The site considered here, on the ribonuclease P protein component from Eubacteriales, asks a binder to cover exposed leucines while accommodating the charged side chains around them. Its helices mix nonpolar residues with lysines and arginines, and the adjoining loops are largely polar.

Target sequence: MPTYEKLKRNIDFTRVYRRGQHYSGRYLVLHAFKRREKERDALPRVGFAVAKKTRSSVERNRMKRLLREVFRLSELQLLPGNDIIVTARWQDQEPDQKTLGKELLYLLRKMELTKEA

Starting antibody Fv: VH: EVQLVQSGAEVKKPGSSVKVSCKASGGTSKIYIISWVRQAPGQGLEWMGGIFVYFEVPNYAQKFQGRVTITADESTSTAYMELSSLRSEDTAVYYCARTPGKRSKDHSWGQGTLVTVSS VL: NFMLTQPHSVSESPGKTVTISCTRSSGRIGDYNVYWYQQRPGSAPTTVIYRDSNRPSGVPDRFSGSIDSSSNSASLTISGLKTEDEADYYCQSGIFLQIGLVFGGGTKLTVL

A model of the two together, with the target as the first chain:
């Protein structure tokens, strides 16, 4: 059974960016928006993004793939009723999976978004 | 089937530290948490903390924050718990336990390590 | 912080059914995974239920776990009681990455 849905629509991304909270780490920015009370039991939604840079589309796609894999390996259960955007923002030195996962878990803890690991 | 084997019993003086190891064997999943749980004589189970092994992310019960350090070495499949500034009330059996992830198999518990703190 | 309250002891006859409760003091029980452990005298604990209602391999299906949102509690139910089920039983709940995990006080099951 899936534990989250993909955040797909541009309007939903915009809402998270405008009305949500965020925390930044060295490599990642995490944005989260808590949906209304009537949706608090709905599956969380997760989107993956790359900060605007002078990077090629190939590089951006690779960065997104790495984020998705790290998220999958963390086996996260996220609190229902939340929309979450994970944004890659590293420049020169690309972090490995373990480094990204450690930061991801730190940010999720900071924002109180996990149900269980 | 995963087995957890812990280091042997220890006798310690007040004020010292103890480091207990927990080696996992037989598992194929890299994604799990090792918890440390203690049980004083005649008492119930008490969670001390644990570590998400793959990413090396620990967390600690508030009671033990500042006295306990939990680490893991993925290459040897071994987790460690170090408890410092030992007191007589720290006399207990210390267990490690593997908490499964979503895809993981079953929980496993180590055999326990008796730590006796006496003057 | 929160507490998990279990009855200190329960007893029942072989072949019958027993239910052990685990009541959470604050926060909704359904927002956290609940685990149940069995500990026979002189032995390490073993896991009998994980994530509310799932059984590990080797645990018979006469062990079941459930959640009751109205009483804010979890329950371990053991049917077809056997003398080897006589043990201490602990519930555990919480969130590893945040508030941590908490054990209930334990319940001694006697099979008469």
């Amino acid at each position: 059974m899936p534990t989250y849905e993909k955040l797909k629509r541009n309007i939903d991304f915009t809402r998270v960016y405008r009305r949500g909270q965020h925390y930044s780490g060295r490599y990642l920015v995490l944005h989260a928006f808590k949906r209304r009370e009537k949706e608090r039991d709905a599956l969380p939604r997760v989107g993956f993004a790359v900060a605007k840079k002078t990077r090629s589309s190939v590089e951006r796609n690779r960065m997104k793939r790495l984020l998705r894999e790290v998220f999958r390996l963390s086996e996260l259960q996220l609190l229902p009723g939340n929309d979450i955007i994970v944004t890659a923002r590293w420049q020169d030195q690309e972090p490995d999976q373990k480094t990204l996962g450690k930061e991801l878990l730190y940010l999720l803890r900071k924002m109180e978004l996990t149900k269980e690991a | 089937e995963v087995q957890l084997v812990q280091s042997g019993a220890e006798v310690k003086k007040p004020g010292s530290s103890v480091k207990v190891s927990c080696k996992a064997s037989g598992g194929t999943s890299k994604i799990y948490i090792i918890s440390w749980v203690r049980q004083a004589p005649g008492q119930g189970l008490e969670w001390m903390g644990g570590i998400f092994v793959y990413f090396e992310v620990p967390n600690y019960a508030q009671k033990f924050q500042g006295r306990v350090t939990i680490t893991a070495d993925e290459s040897t499949s071994t987790a460690y718990m170090e408890l410092s500034s030992l007191r007589s009330e720290d006399t207990a059996v210390y267990y490690c336990a593997r908490t499964p992830g979503k895809r993981s198999k079953d929980h496993s518990w180590g055999q326990g390590t008796l730590v006796t703190v006496s003057s | 912080n929160f507490m998990l309250t279990q009855p200190h002891s329960v007893s029942e006859s072989p072949g019958k059914t027993v239910t052990i409760s685990c009541t959470r003091s604050s926060g909704r029980i359904g927002d956290y995974n609940v685990y149940w452990y069995q500990q026979r005298p002189g032995s390490a604990p073993t896991t009998v239920i994980y994530r509310d209602s799932n059984r590990p391999s080797g645990v018979p299906d006469r062990f079941s776990g459930s959640i009751d949102s109205s009483s804010n509690s979890a329950s371990l139910t053991i049917s077809g009681l056997k003398t080897e089920d006589e043990a201490d039983y602990y519930c555990q709940s919480g969130i590893f990455l945040q508030i941590g995990l908490v054990f209930g006080g334990g319940t001694k099951l006697t099979v008469l």

All structures and effects described here were predicted by a structural model and remain unverified by experiment. Numbering is sequential along each chain, and antibody residues are marked heavy-chain or light-chain. Each candidate was made from, and compared with, the current lead, initially the starting Fv.

Heavy-chain F55L was predicted to reduce affinity greatly relative to the starting Fv. In CDR-H2, the phenylalanine had rested against target L73, S74, K98, G101 and L105. With leucine, the complex could not be modelled confidently, which suggested that a smaller aliphatic group could not replace the ring across this broad patch.

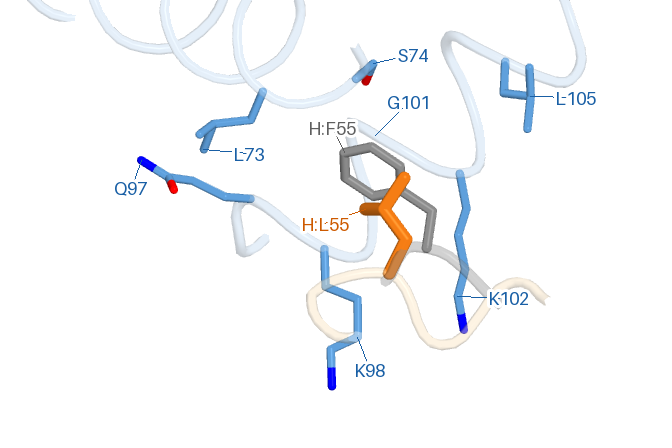
Heavy-chain F55L, with the old side chain in gray, the new one in orange, and target residues including L73, K98, G101 and L105 in blue. Only one of the repeated predictions is pictured each time, with dashes for its possible hydrogen bonds; a bond that most other predictions lack is treated as absent in the text.

When heavy-chain F52N was introduced, predicted binding fell steeply. This CDR-H2 phenylalanine had lain against target S74 and L105, and the variant had no reliable placement on the target. A short, polar amide was probably a poor cover for the leucine.

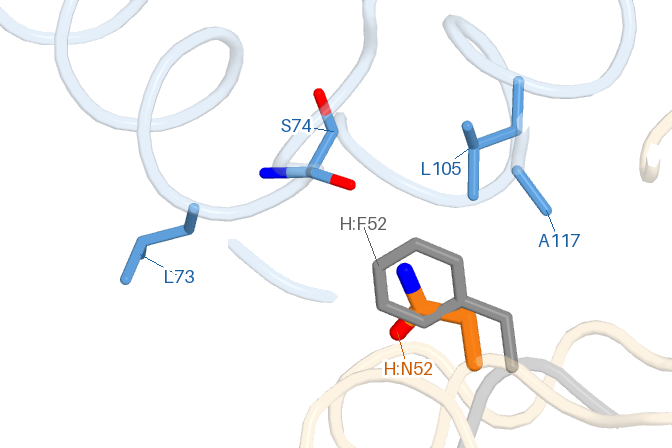
Heavy-chain F52N beside target L73, S74, L105 and A117.

Computed binding for heavy-chain Y54Q/P58E with light-chain G30W was far weaker than for the current lead. Heavy-chain Y54 had contacted target L73 and K98 and hydrogen-bonded to Q97, the heavy-chain P58 backbone had bonded to target R109, and light-chain G30 had grazed target K115. No dependable structure emerged, and the loss could not be assigned to any one mutation.

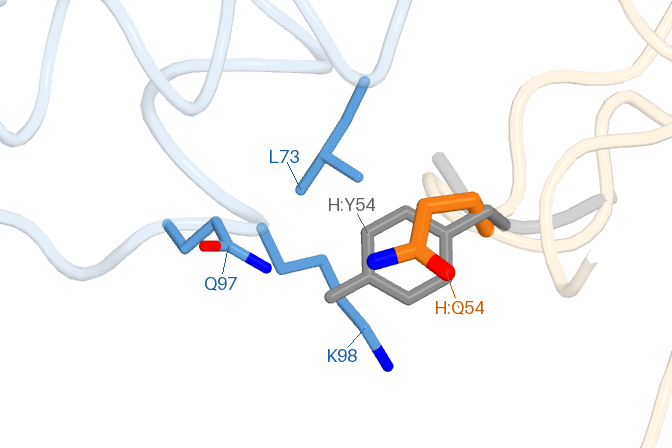
Heavy-chain Y54Q beside target L73, Q97 and K98.

Heavy-chain Y54V, on its own, was predicted to reduce affinity. Valine only brushed target L73 and lacked the tyrosine's contacts with Q97 and K98. Target K98 also lost its contact with heavy-chain F55 and switched its salt bridge from heavy-chain E74 to E56. The tyrosine's reach and hydroxyl group both plausibly mattered.

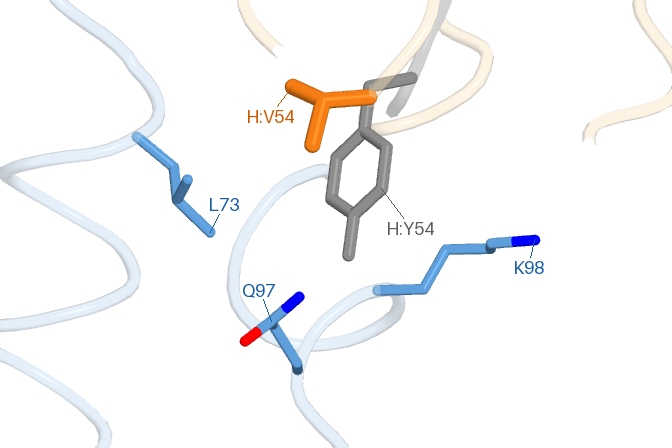
Heavy-chain Y54V with target L73, Q97 and K98.

With heavy-chain E56Q, predicted binding rose, and this candidate became the current lead. Glutamate had made only glancing contact with target K102, and glutamine was similarly peripheral to K102 and Y106. Elsewhere, light-chain L97 settled against target L105. The local contacts did not explain why removing a negative charge near a lysine should help.

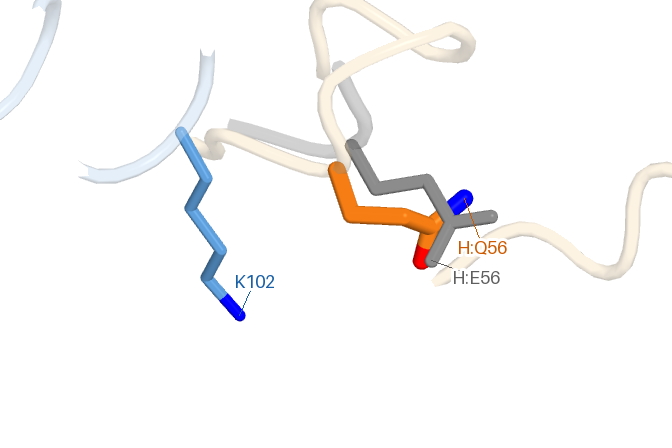
Heavy-chain E56Q near target K102.

Modelled binding for heavy-chain I33Y/F52L/Y54I was much weaker than for the current lead. Heavy-chain Y33 gained contact with target E75, but the aliphatic replacements at 52 and 54 only skimmed the surface, giving up interactions that included those with target L105 and the hydrogen bond to Q97. The antibody shifted, separating heavy-chain F55 from target L105. Loss of the rings was a likely cause, given the earlier single mutations, although this candidate did not isolate it.

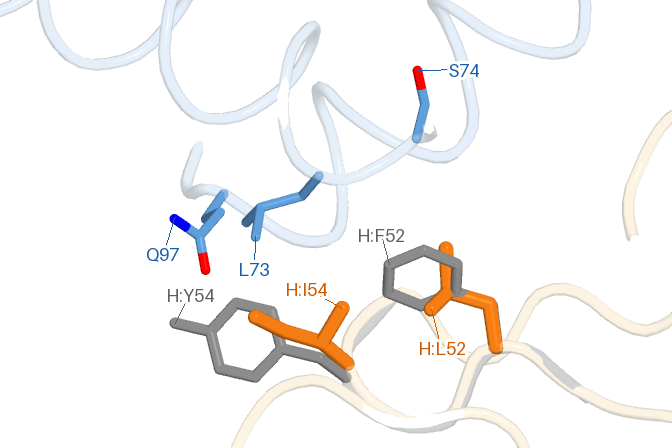
Heavy-chain F52L/Y54I near target L73, S74 and Q97, with the previous binder superimposed on the new pose.

Light-chain I95N was predicted to enhance affinity and was carried forward alongside heavy-chain E56Q. In CDR-L3, isoleucine had simply leaned on target K115. Asparagine kept that contact and hydrogen-bonded to the backbone and side chain of target T114, while light-chain Y32 also met target K115. An amide apparently suited the exposed polar groups of the target's C-terminal loop.

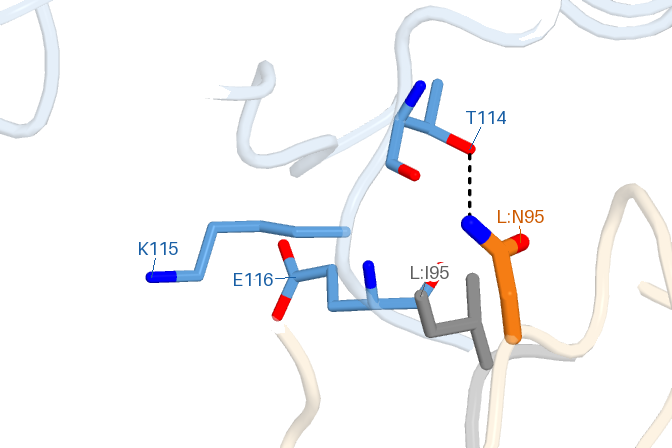
Light-chain I95N beside target T114, K115 and E116.

When heavy-chain K102R was made, predicted binding stayed about level, and the mutation was not retained. Both residues, in CDR-H3, lay against target E75 and hydrogen-bonded to it through their backbone. Exchanging one long cation for another seemed to add little.

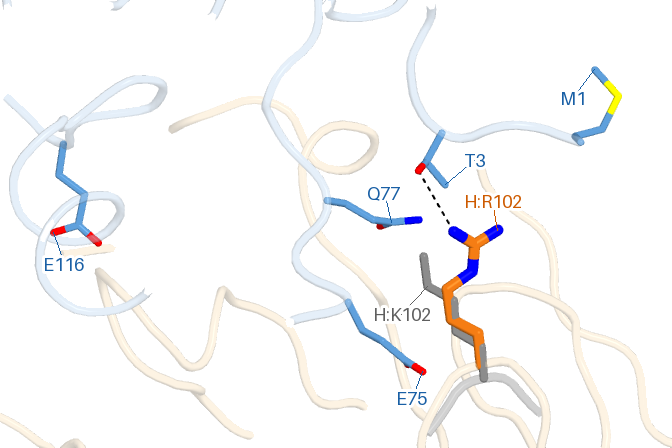
Heavy-chain K102R among target residues including T3, E75 and Q77.

Expected binding strength for heavy-chain Y54V with light-chain F96L/L97Y was far below that of the current lead. The valine again forfeited the hydrogen bond to target Q97, and light-chain position 96 lost its marginal contact with target E116. Light-chain L97 had nestled against target L105, R109 and T114, whereas tyrosine kept only the L105 contact and the backbone bond to R109. Heavy-chain Y54V had already been unfavorable alone, so the light-chain mutations' share was uncertain.

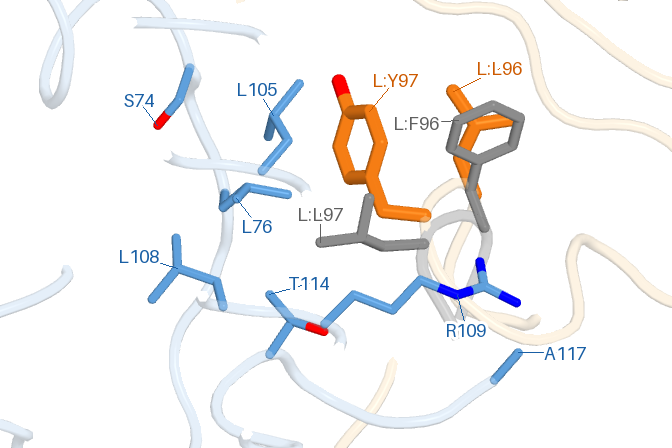
Light-chain F96L/L97Y with target residues including L105, L108, R109 and T114.

Heavy-chain I31T/P58T/K102L was predicted to improve affinity, and all three mutations passed into the current lead. In CDR-H1, isoleucine had rested on target L73 and E75; threonine stayed against L73 while hydrogen-bonding to its backbone and to E75. Heavy-chain T58 preserved the backbone bond to target R109. Heavy-chain L102 kept the interactions with target E75 and extended onto L76 and Q77, and neighboring heavy-chain R103 gained hydrogen bonds to target R72 and E75. Better polar pairing and closer packing may both have contributed, but none of these mutations was tested alone.

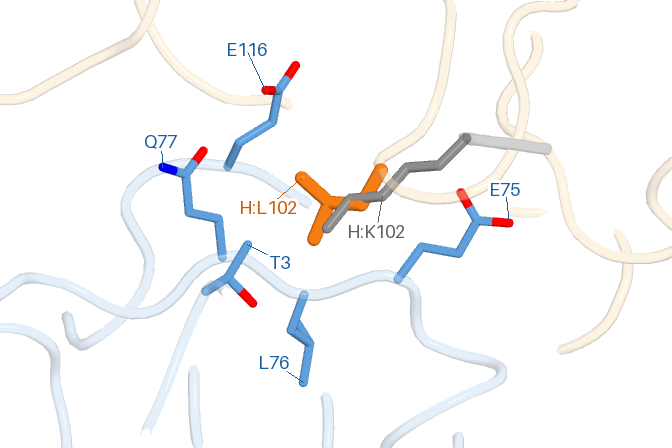
Heavy-chain K102L among target residues including E75, L76 and Q77.

With light-chain G30Q, computed binding was essentially unchanged, and the current lead was kept. Glycine and glutamine made the same backbone hydrogen bond from CDR-L1 to target K115, so the added side chain seemed to have little to do.

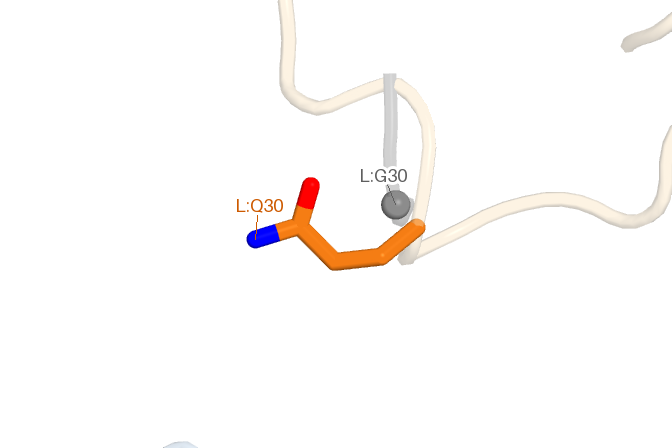
Light-chain G30Q, with no target residue near enough to be drawn.

Predicted binding for light-chain N95G was far weaker than for the current lead. Glycine lost the asparagine's hydrogen bonds to target T114 and merely grazed E116. Contacts around target K115 and E116 rearranged, and heavy-chain T58 lost its bond to target R109. Together with the isoleucine comparison, this pointed to a specific role for the amide.

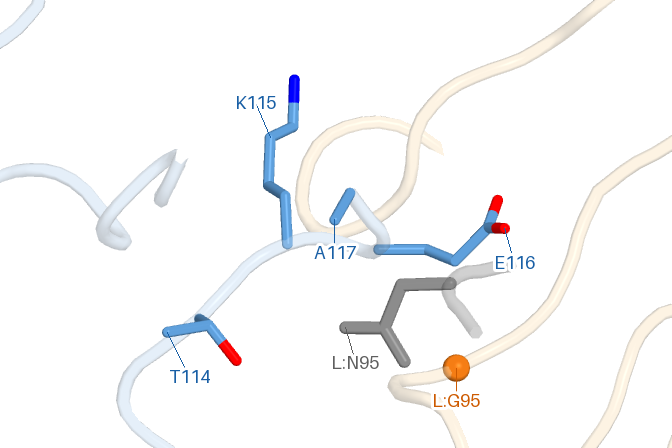
Light-chain N95G beside target T114, K115, E116 and A117.

Heavy-chain F55K was predicted to reduce affinity sharply. The ring had still spanned the patch between target L73 and L105, and with lysine no trustworthy arrangement was found. Like leucine, lysine lacked a flat aromatic face, and its charge was probably unwelcome beside target K98 and K102.

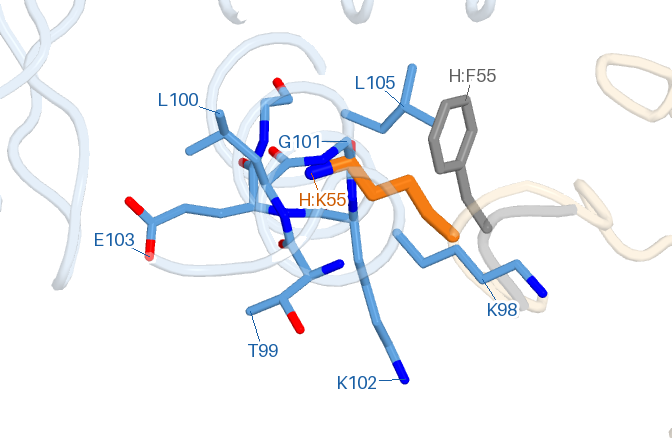
Heavy-chain F55K near target residues including K98, G101, K102 and L105, with the variant superimposed on the earlier design's pose.

When light-chain G94S was introduced, modelled binding dropped steeply. Neither residue made more than slight contact with target K115, so direct interactions did not account for the result. However, backbone hydrogen bonds disappeared from heavy-chain T58 to target R109, from heavy-chain R103 to target E75, and from light-chain G30 to target K115. Glycine may have allowed a CDR-L3 conformation on which the wider fit depended.

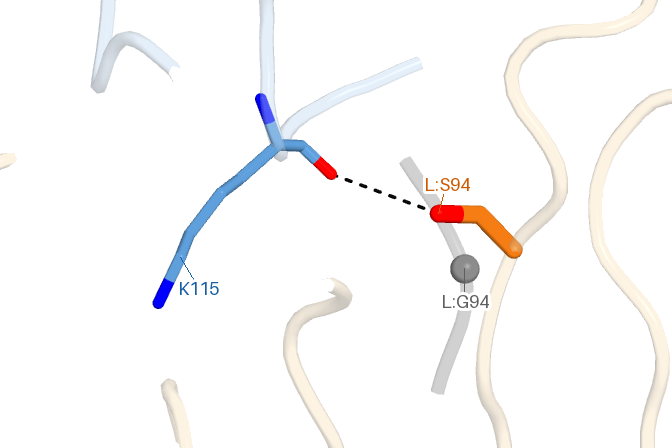
Light-chain G94S near target K115.

Computed binding for heavy-chain F52Y/Q56D with light-chain G30S was far below that of the current lead. Heavy-chain Y52 stayed against target L105 but lost S74, heavy-chain D56 remained peripheral to target K102, and light-chain S30 kept the backbone bond to target K115. Heavy-chain T58 again lost its bond to target R109. The tyrosine's hydroxyl or the restored negative charge may have been responsible, but their effects could not be separated.

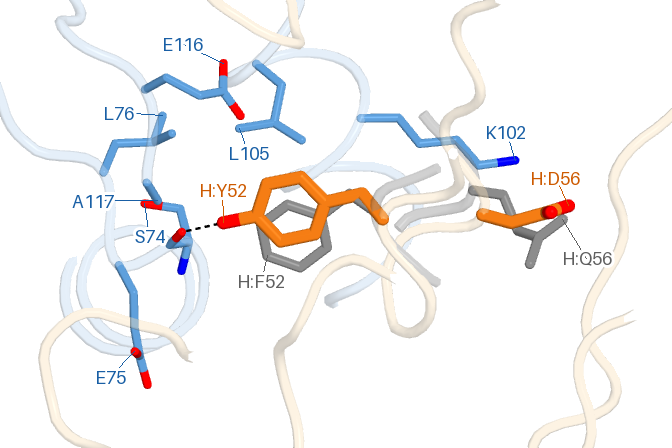
Heavy-chain F52Y/Q56D with target residues including S74, K102 and L105.

The best design overall carried heavy-chain I31T/E56Q/P58T/K102L and light-chain I95N. It was predicted to bind far better than the starting Fv, with a confidently modelled interface.

Final sequence: VH: EVQLVQSGAEVKKPGSSVKVSCKASGGTSKTYIISWVRQAPGQGLEWMGGIFVYFQVTNYAQKFQGRVTITADESTSTAYMELSSLRSEDTAVYYCARTPGLRSKDHSWGQGTLVTVSS VL: NFMLTQPHSVSESPGKTVTISCTRSSGRIGDYNVYWYQQRPGSAPTTVIYRDSNRPSGVPDRFSGSIDSSSNSASLTISGLKTEDEADYYCQSGNFLQIGLVFGGGTKLTVL

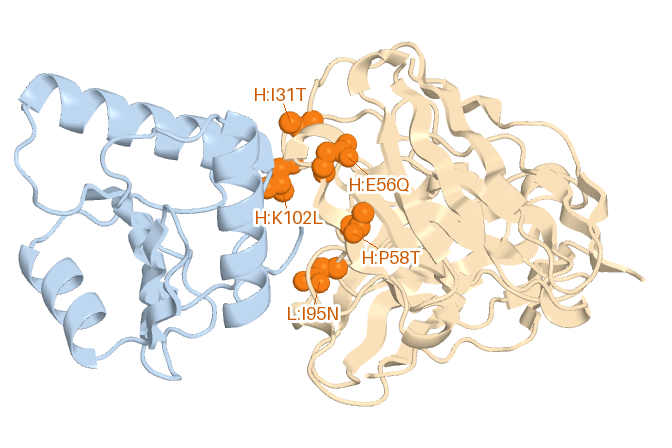
The final complex, with the target in pale blue, the antibody in pale orange, and side chains that differ from the start as orange spheres.

Taken together, the predictions favored an aromatic core of heavy-chain F52, Y54 and F55 over the target's helical patch around L73, K98 and L105, with the tyrosine hydrogen-bonding to target Q97. At the target's C-terminal loop, they favored an amide at light-chain 95 to pair with target T114 and glycine at light-chain 94, while light-chain L97 covered the nearby target leucines. Neutral glutamine was preferred to glutamate at heavy-chain 56. A small hydrogen-bonding residue at heavy-chain 31 and leucine at heavy-chain 102 suited the region around target E75, though only as a set with heavy-chain T58. The changes to avoid, on these predictions, were aliphatic, polar or charged replacements for the CDR-H2 rings, an added side chain at light-chain 94, and loss of the amide at light-chain 95.